Editing a nanobody against ZipA

The target is cell division protein ZipA from a Xanthomonadales bacterium, possibly a single domain of it: MGYEKIVTLFIHAKDGQQFDWYMINTAAEKVGLEFGKDNIFHRYNGFGDDKQLIFLVANMLKPGVFQPDLRTTGLVFIMTLPATMPALDMWDTMFPVGERMAELLGGKLTDENHHIFSRQRIASMREEMREFDHQHHS

The starting nanobody, numbered sequentially along its chain like the target: EVQLVESGGGVVQPGGSLRLSCVASRINIRLTLMAWYRQTPGNQRDWLATIFPFGSTNYADSVKGRFTVSRDNAKNTVYLQMNSLRPEDTALYYCRDLFRGYWGQGTLVTVSS

Predicted complex (target, then binder):
Amino acid sequence: MGYEKIVTLFIHAKDGQQFDWYMINTAAEKVGLEFGKDNIFHRYNGFGDDKQLIFLVANMLKPGVFQPDLRTTGLVFIMTLPATMPALDMWDTMFPVGERMAELLGGKLTDENHHIFSRQRIASMREEMREFDHQHHS
Amino acid sequence: EVQLVESGGGVVQPGGSLRLSCVASRINIRLTLMAWYRQTPGNQRDWLATIFPFGSTNYADSVKGRFTVSRDNAKNTVYLQMNSLRPEDTALYYCRDLFRGYWGQGTLVTVSS
């Protein structure tokens, strides 16, 4: 069993702002997320019985879920590795969705240390995913 | 391959308690979302509770306040503490790795007087 890892992105509301359910759900629909009975959003690859989970989107605030009268200051995107598809492919799906959703919500996209993604950081993340795939491919 | 094995089911009187266990192999439960479901004959599996990688928990309204999900990372085990059990809690209980979609074989809980 190779090493395992969690990769996260965060969307933070800007000073004095909050995201409500309507904003979040509308943005989620535009980027192709599905809301589950567990009250979190899921992103799948493929269709029907063959679809595979790529990442989840949860409320940054406890208890981690969404509901119709909710207000929150942040969202967390979560993918876990290894998975049934290459890490780089998963990252290349999750990160652009995170960027688009941050834009739609008027928020800031950050890593787990609350740092905004520079071009250098983005390149570093993609290299990390590529390296993960090389170490787990064979 | 990933295996999930539930245990701890049994027969209990109304108002009683049981603690279910789900032992996972070949996945690290700390790095995924684990959930509990239950199923009665002829029905689909109903979601009950989820535990997130970072430790937060979420519950279905039907069990909120009575059931508690937890985990022991050293034993790679997820628990469901069930208190104040009612006859409608009688079901086959399953754990699941939500990212990979694996199910356990289930453990039967019967609540009867």
């Amino acid at each position: 069993m190779g090493y395992e890892k969690i990769v996260t992105l965060f969307i933070h509301a800007k000073d004095g702002q909050q995201f409500d359910w309507y904003m979040i759900n509308t943005a989620a629909e535009k980027v192709g997320l599905e809301f589950g009975k567990d009250n979190i959003f899921h992103r799948y690859n493929g269709f029907g019985d063959d679809k595979q989970l790529i990442f989840l989107v949860a409320n940054m605030l406890k208890p981690g879920v969404f509901q119709p009268d909710l207000r929150t200051t942040g969202l967390v995107f979560i993918m876990t590795l290894p998975a049934t598809m290459p890490a780089l492919d998963m990252w290349d799906t999750m990160f652009p969705v995170g960027e688009r959703m941050a834009e739609l919500l008027g928020g800031k996209l950050t890593d787990e240390n609350h740092h905004i993604f520079s071009r250098q950081r983005i390149a570093s993340m993609r290299e990390e995913m590529r390296e993960f795939d090389h170490q787990h491919h064979s | 391959e990933v295996q999930l094995v539930e245990s701890g089911g049994g027969v209990v009187q109304p108002g009683g308690s049981l603690r279910l266990s789900c032992v996972a192999s070949r996945i690290n439960i700390r790095l995924t979302l684990m959930a509990w479901y239950r199923q009665t004959p002829g029905n689909q599996r109903d979601w009950l509770a989820t535990i997130f990688p970072f430790g937060s928990t979420n519950y279905a309204d039907s069990v909120k306040g009575r059931f508690t999900v937890s985990r022991d990372n050293a034993k790679n085990t997820v628990y469901l503490q069930m208190n104040s059990l009612r006859p409608e809690d009688t079901a086959l209980y399953y754990c699941r790795d939500l990212f990979r979609g694996y199910w356990g074989q289930g453990t039967l809980v019967t609540v009867s007087s």

All structures and effects on binding here are a model's educated guesses, computed rather than measured.

The first round made the edit P53D in the nanobody's CDR2. The starting design had no reliable placement on ZipA, so Pro53 had no known partners. The variant ranked lower and was dropped. Its placement was also uncertain, leaving no contacts to explain the cost of trading a rigid ring for a negative charge.

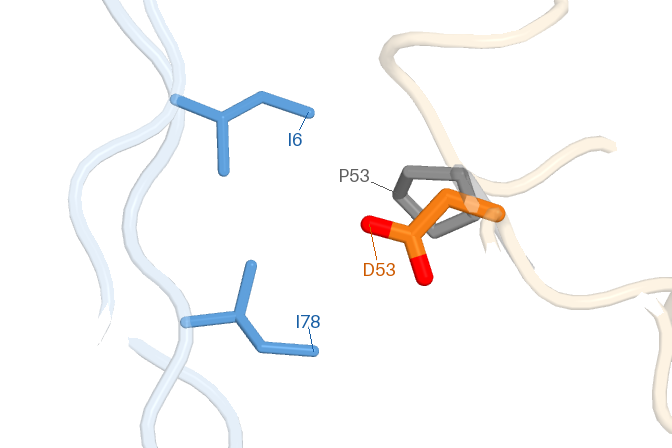
P53D near ZipA's Ile6 and Ile78, with the old side chain in gray, the new one in orange and target residues in blue. The close-ups each come from a single predicted structure, whose polar contacts are dashed; the text counts only contacts that most of the models share.

Round two tried N28T in CDR1, replacing an asparagine of unknown contacts with a branched polar residue. The edit was predicted to be harmless, though no help either. The binding position remained unsettled, and Asn28 stayed.

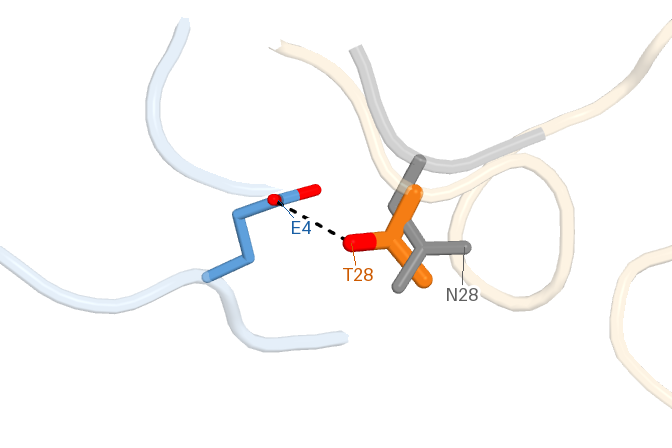
N28T shown with ZipA's Glu4.

Next came R26H, also in CDR1, which exchanged a long, positive side chain with no established partner for a shorter, mostly neutral ring. The ranking hardly moved. With the complex still poorly defined, the starting sequence remained the best design so far.

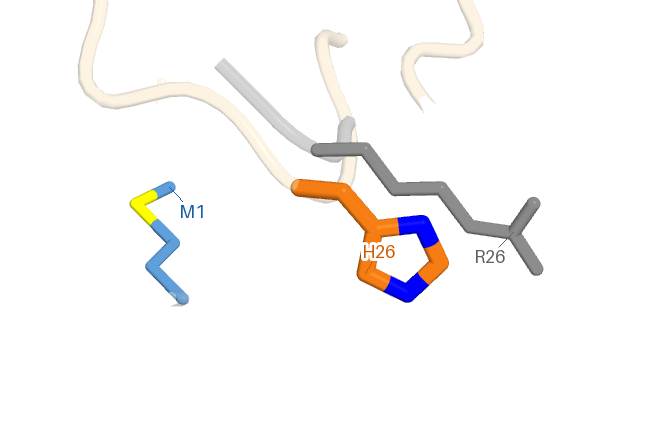
R26H alongside the target's Met1.

Round four combined F52Y in CDR2 with R100Q in CDR3, adding a hydroxyl at one site and removing a charge at the other. Neither original residue had contacts that could be trusted. The pair was predicted to bind worse and was discarded. No clear arrangement emerged, and the blame could not be divided.

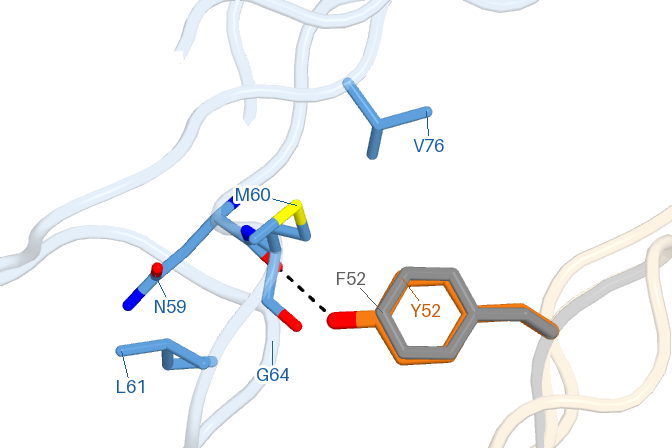
F52Y with ZipA's Asn59, Met60, Leu61, Gly64 and Val76, the old binder overlaid on the new pose.

In round five, L31Y put an aromatic ring in CDR1 in place of a leucine whose partners were unknown. The variant ranked about level with the start and was not kept. The model still could not say where the nanobody sat.

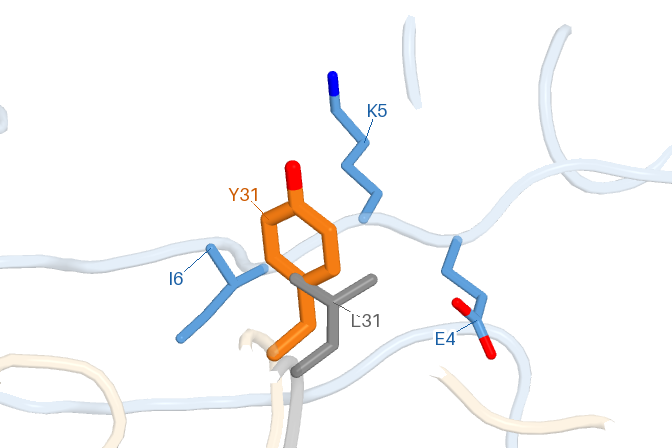
L31Y beside the target's Glu4, Lys5 and Ile6.

Round six made F99I in CDR3, turning a flat aromatic side chain, not yet placed against the target, into a smaller, branched one. This was predicted to be harmful, so Phe99 stayed. Greasiness alone may not have been enough here, but there was no dependable structure to test that idea against.

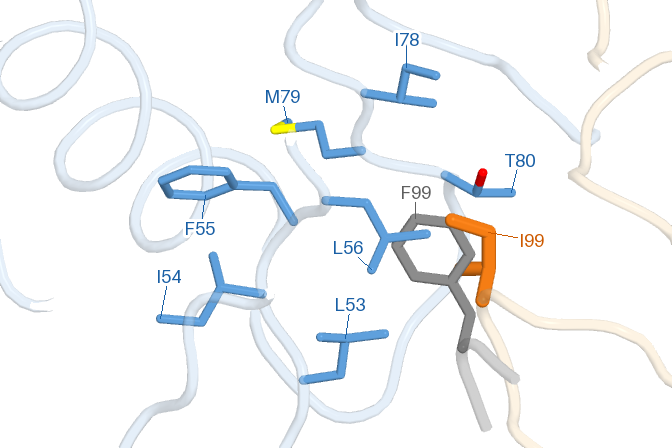
F99I with ZipA's Leu53 to Leu56 and Ile78 to Thr80.

Round seven paired L31Y with R100N, at two positions that still lacked defined contacts. The design ranked lower and was set aside, its placement unresolved. Since L31Y alone had made little difference, suspicion fell on replacing Arg100, or on the combination.

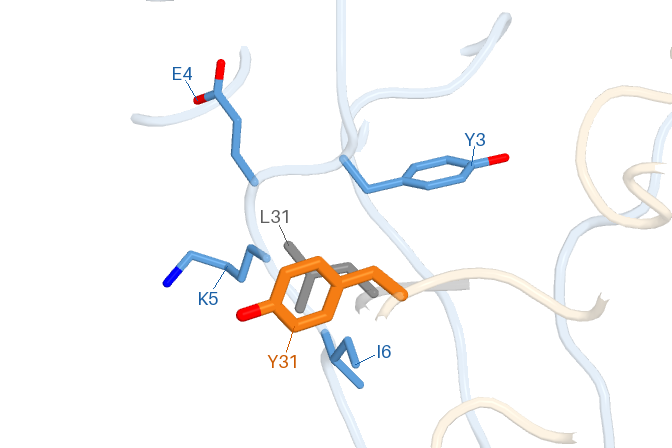
L31Y shown with the target's Tyr3, Glu4, Lys5 and Ile6.

Round eight brought N58L in CDR2 and F99D in CDR3, making one site hydrophobic and the other acidic. What the old residues touched was unknown. Together the edits were predicted to destabilize the complex, and neither was retained. The docking stayed too uncertain to suggest which mattered more.

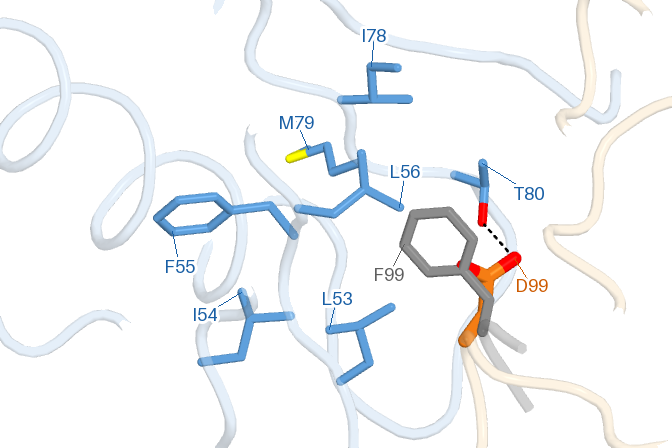
F99D with ZipA's Leu53 to Leu56 and Ile78 to Thr80.

In round nine, N58G removed the side chain of the nanobody's Asn58, which had no assignable contacts. The design was predicted to bind far better and became the best design so far. The nanobody now settled into a credible position, with Gly58 just grazing Pro63 and Val65 on a ZipA loop. Such light contact could hardly supply the gain itself. More likely, glycine made room for that loop or let CDR2 adopt a more suitable backbone shape.

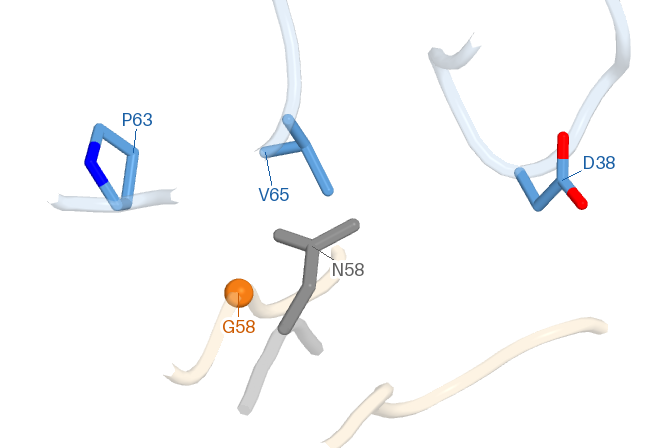
N58G beside the target's Asp38, Pro63 and Val65.

Round ten tried F52W. In the modelled complex, the nanobody's Phe52 rested against ZipA's Ile40, Ala58, Gly64 and Val65, a largely nonpolar patch. The variant ranked far lower and was dropped. The model lost confidence in the placement altogether, perhaps because tryptophan's double ring, with its polar NH, did not fit a site that suited a plain phenyl ring.

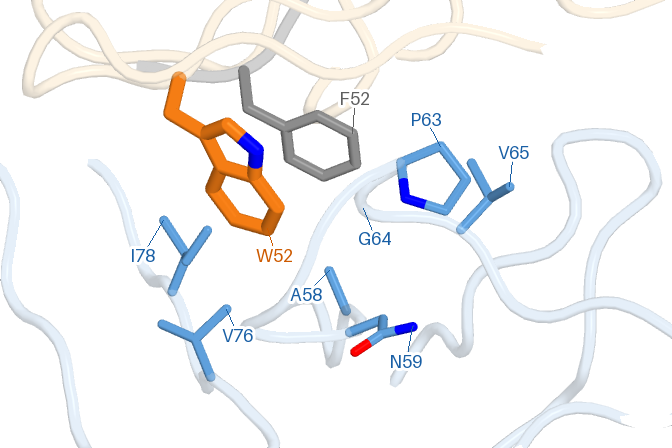
F52W among ZipA's Ala58, Asn59, Pro63, Gly64, Val65, Val76 and Ile78.

Round eleven made T57V in CDR2, where threonine only brushed the target's Pro63. The modelled interface improved, and Val57 joined Gly58 in the best design so far. Valine touched Pro63 just as lightly, so the contacts did not explain the gain. Swapping a hydroxyl for a methyl keeps nearly the same shape, and may have suited the nonpolar proline or steadied the nanobody's own backbone.

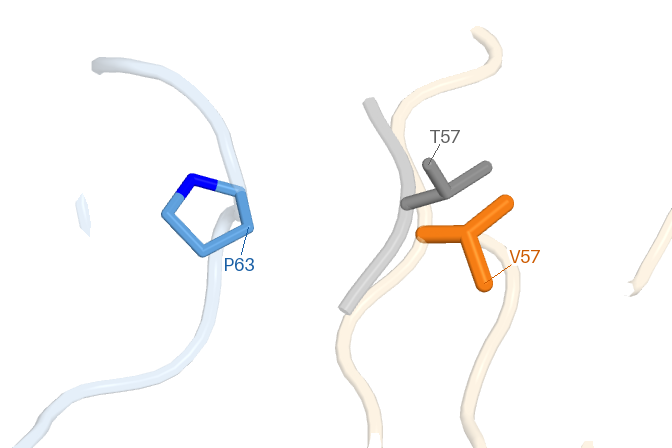
T57V next to the target's Pro63.

Round twelve tested T50H, at a CDR2 threonine in slight contact with ZipA's Asp38. The edit was predicted to be harmful and was not kept. Histidine did hydrogen-bond to Asp38 and pressed against both it and Ile40. Elsewhere, however, the nanobody's Leu33 lost the target's Ile78, and its Arg100 lost a salt bridge to the target's Glu4. The bulkier ring may have nudged the whole binder out of its preferred seat, outweighing the new bond.

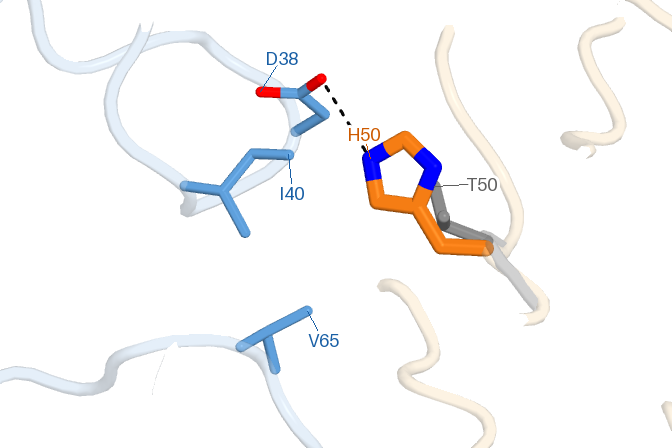
T50H with ZipA's Asp38, Ile40 and Val65.

Round thirteen returned to L31Y. The nanobody's Leu31 lay against ZipA's Glu4 and Ile6, with a backbone hydrogen bond to Thr80. Predicted binding was essentially unchanged, and leucine stayed. Tyrosine preserved those contacts and added Lys5, while the salt bridge from Arg100 to the target's Glu4 disappeared. The site seemed to accept a larger ring without rewarding it. Either gain and loss cancelled, or neither mattered much.

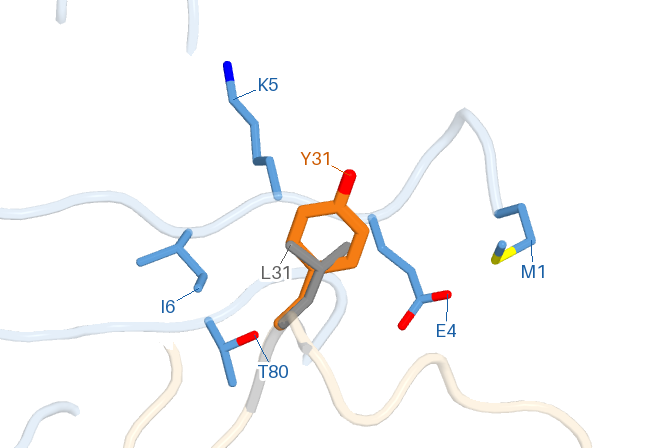
L31Y shown with the target's Met1, Glu4, Lys5, Ile6 and Thr80.

Round fourteen combined L31K with F99Y. Leu31 had the contacts just described, while Phe99 nestled among ZipA's Leu53, Phe55, Leu56, Ile78, Met79 and Thr80, a mostly hydrophobic stretch of strands. The modelled interface deteriorated sharply, and both edits were discarded. Lys31 hydrogen-bonded to the backbone of the target's Glu4, but the bond to Thr80 was gone. Tyr99 reached the target's Ile54 and Met90, bonding to the Ile54 backbone, but gave up Phe55 and Ile78. The nanobody's Asn28 and Arg100 also lost their links to Glu4. Either edit could have been responsible.

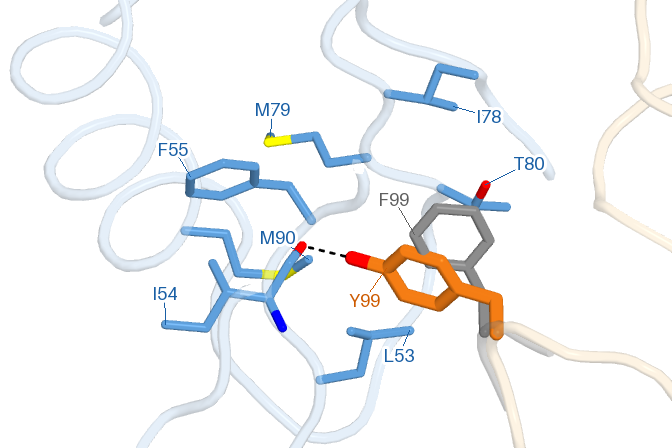
F99Y among ZipA's Leu53, Ile54, Phe55, Ile78, Met79, Thr80 and Met90.

Round fifteen applied F99Y alone, starting from the same phenylalanine in its hydrophobic site. It ranked lower, though less severely than the pair, and was dropped. Tyrosine again bonded to the target's Ile54 backbone and reached Met90 at the expense of Phe55 and Ile78, while the nanobody's Phe54 picked up the target's Val76. Accommodating the hydroxyl probably moved the ring out of a better fit. With isoleucine also losing earlier, the site appeared to prefer a flat, wholly nonpolar ring. The comparison also suggested that L31K had added a cost of its own.

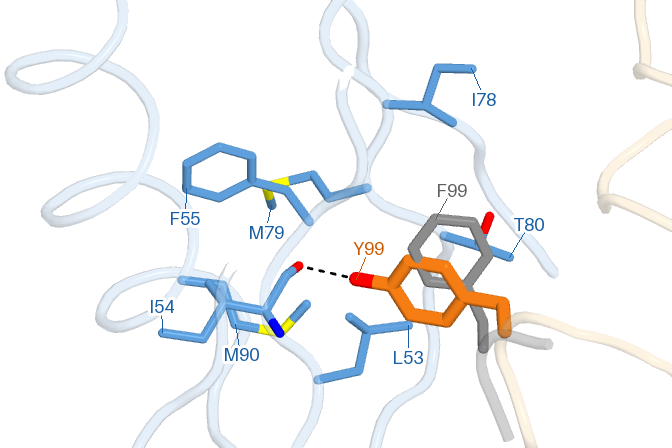
F99Y as a single edit, with the target's Leu53 to Phe55, Ile78 to Thr80 and Met90.

Round sixteen made R30L in CDR1 and R100N in CDR3. Arg30 skimmed ZipA's Ile6, while Arg100 formed the salt bridge with Glu4 and hydrogen-bonded to the backbone of Leu81 and Pro82. The pair was predicted to be harmless but brought no gain, so both arginines stayed. Leu30 still only skimmed Ile6. Asn100 leaned on the target's Tyr3 with a backbone hydrogen bond, and the nanobody's Ile27, Leu31 and Thr32 gathered around that ring too. Asn28 lost its bond to the target's Glu4, and Phe99 its contact with Phe55. Packing around Tyr3 may have made up for these losses.

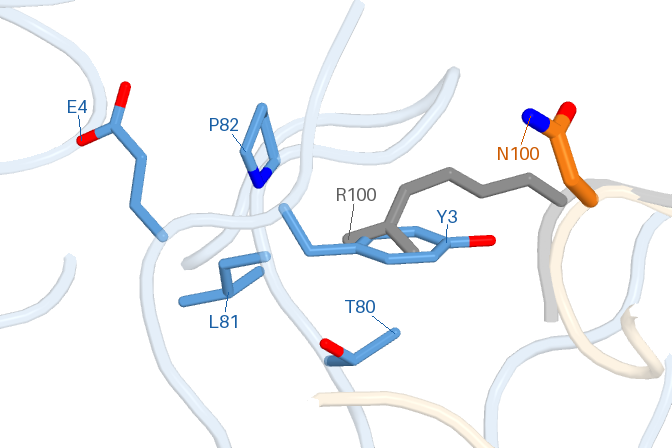
R100N with ZipA's Tyr3, Glu4, Thr80, Leu81 and Pro82.

Round seventeen joined F52Y with G58W in CDR2. Phe52 sat against ZipA's Ala58, Gly64 and Val65, and the nanobody's Gly58 lightly touched Pro63 and Val65. The variant was predicted to bind far worse and was rejected. It no longer had a trustworthy position on the target. Both edits added bulk against the same loop, so crowding was a plausible cause, consistent with N58G and F52W, although their shares could not be separated.

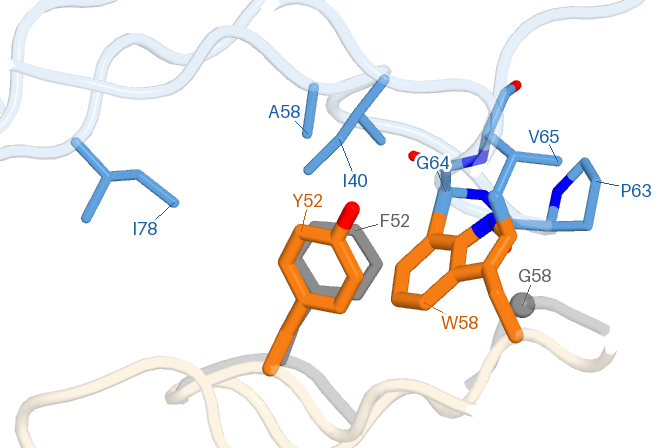
F52Y and G58W with the target's Ile40, Ala58, Pro63, Gly64, Val65 and Ile78.

Round eighteen paired S56N in CDR2 with L98I in CDR3. Ser56 made only glancing contact with ZipA's Lys62, Pro63 and Gly64, as did Leu98 with Asp38 and Leu53. The edits were predicted to stabilize the complex, and both were kept. Asn56 now rested firmly on Lys62 and Pro63, and Ile98 on the target's Leu56. The nanobody's Ile27, Leu31 and Thr32 closed around the target's Tyr3, while Asn28, Leu33 and Phe99 lost their links to Glu4, Ile78 and Phe55, respectively. Asparagine's longer reach and isoleucine's different branching may each have tightened the fit, but neither was tested alone.

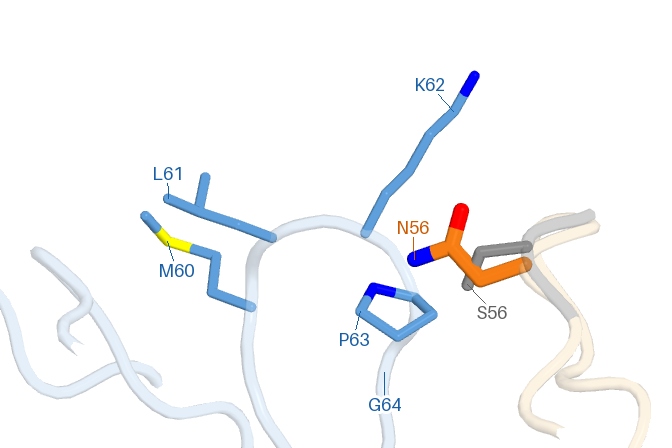
S56N beside ZipA's Met60, Leu61, Lys62, Pro63 and Gly64.

That design, carrying S56N, T57V, N58G and L98I, was the best overall, ranking far higher than the start with a confidently predicted interface: EVQLVESGGGVVQPGGSLRLSCVASRINIRLTLMAWYRQTPGNQRDWLATIFPFGNVGYADSVKGRFTVSRDNAKNTVYLQMNSLRPEDTALYYCRDIFRGYWGQGTLVTVSS

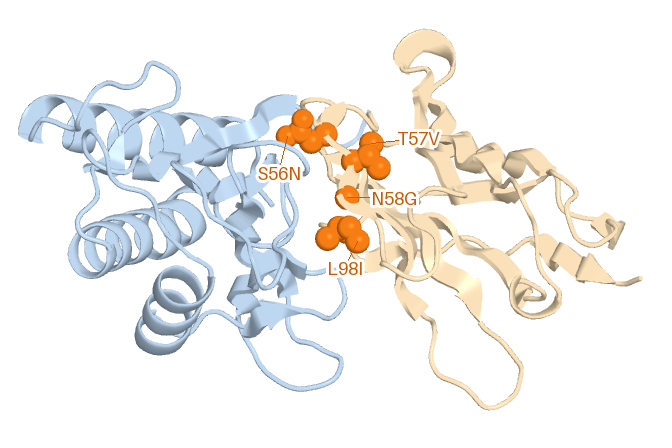
The final complex, with ZipA in pale blue, the nanobody in pale orange and side chains that differ from the start as orange spheres.

Against this target, the predictions favor two phenylalanines on largely nonpolar surfaces. The binder's Phe99 covered ZipA's Tyr3, Leu53, Leu56, Ile78, Met79 and Thr80, with the aliphatic Leu33 and Ile98 also meeting Leu56. Its Phe52 covered the target's Ile40, Ala58, Gly64 and Val65. Beside ZipA's loop from Lys62 to Val65, they favor glycine at binder position 58, the source of the largest gain, and valine at 57, with Asn56 and Ile98 supported only as a pair.

Near ZipA's N-terminus, the binder's Ile27, Leu31, Thr32, Asp97 and Arg100 surrounded Tyr3, and Pro53 met Ile6. Position 31 accepted leucine or tyrosine, with its backbone bonded to the target's Thr80, and the final design did without the salt bridge to Glu4. The framework's Gln44 and Trp47, never edited, met the target around Lys37.

The predictions argue against replacing either phenylalanine or Pro53, against added bulk at binder positions 50 and 58, and probably against lysine at 31. Above all, they favor a close fit over extra hydrogen bonds: His50 and Tyr99 each gained one, and each ranked lower.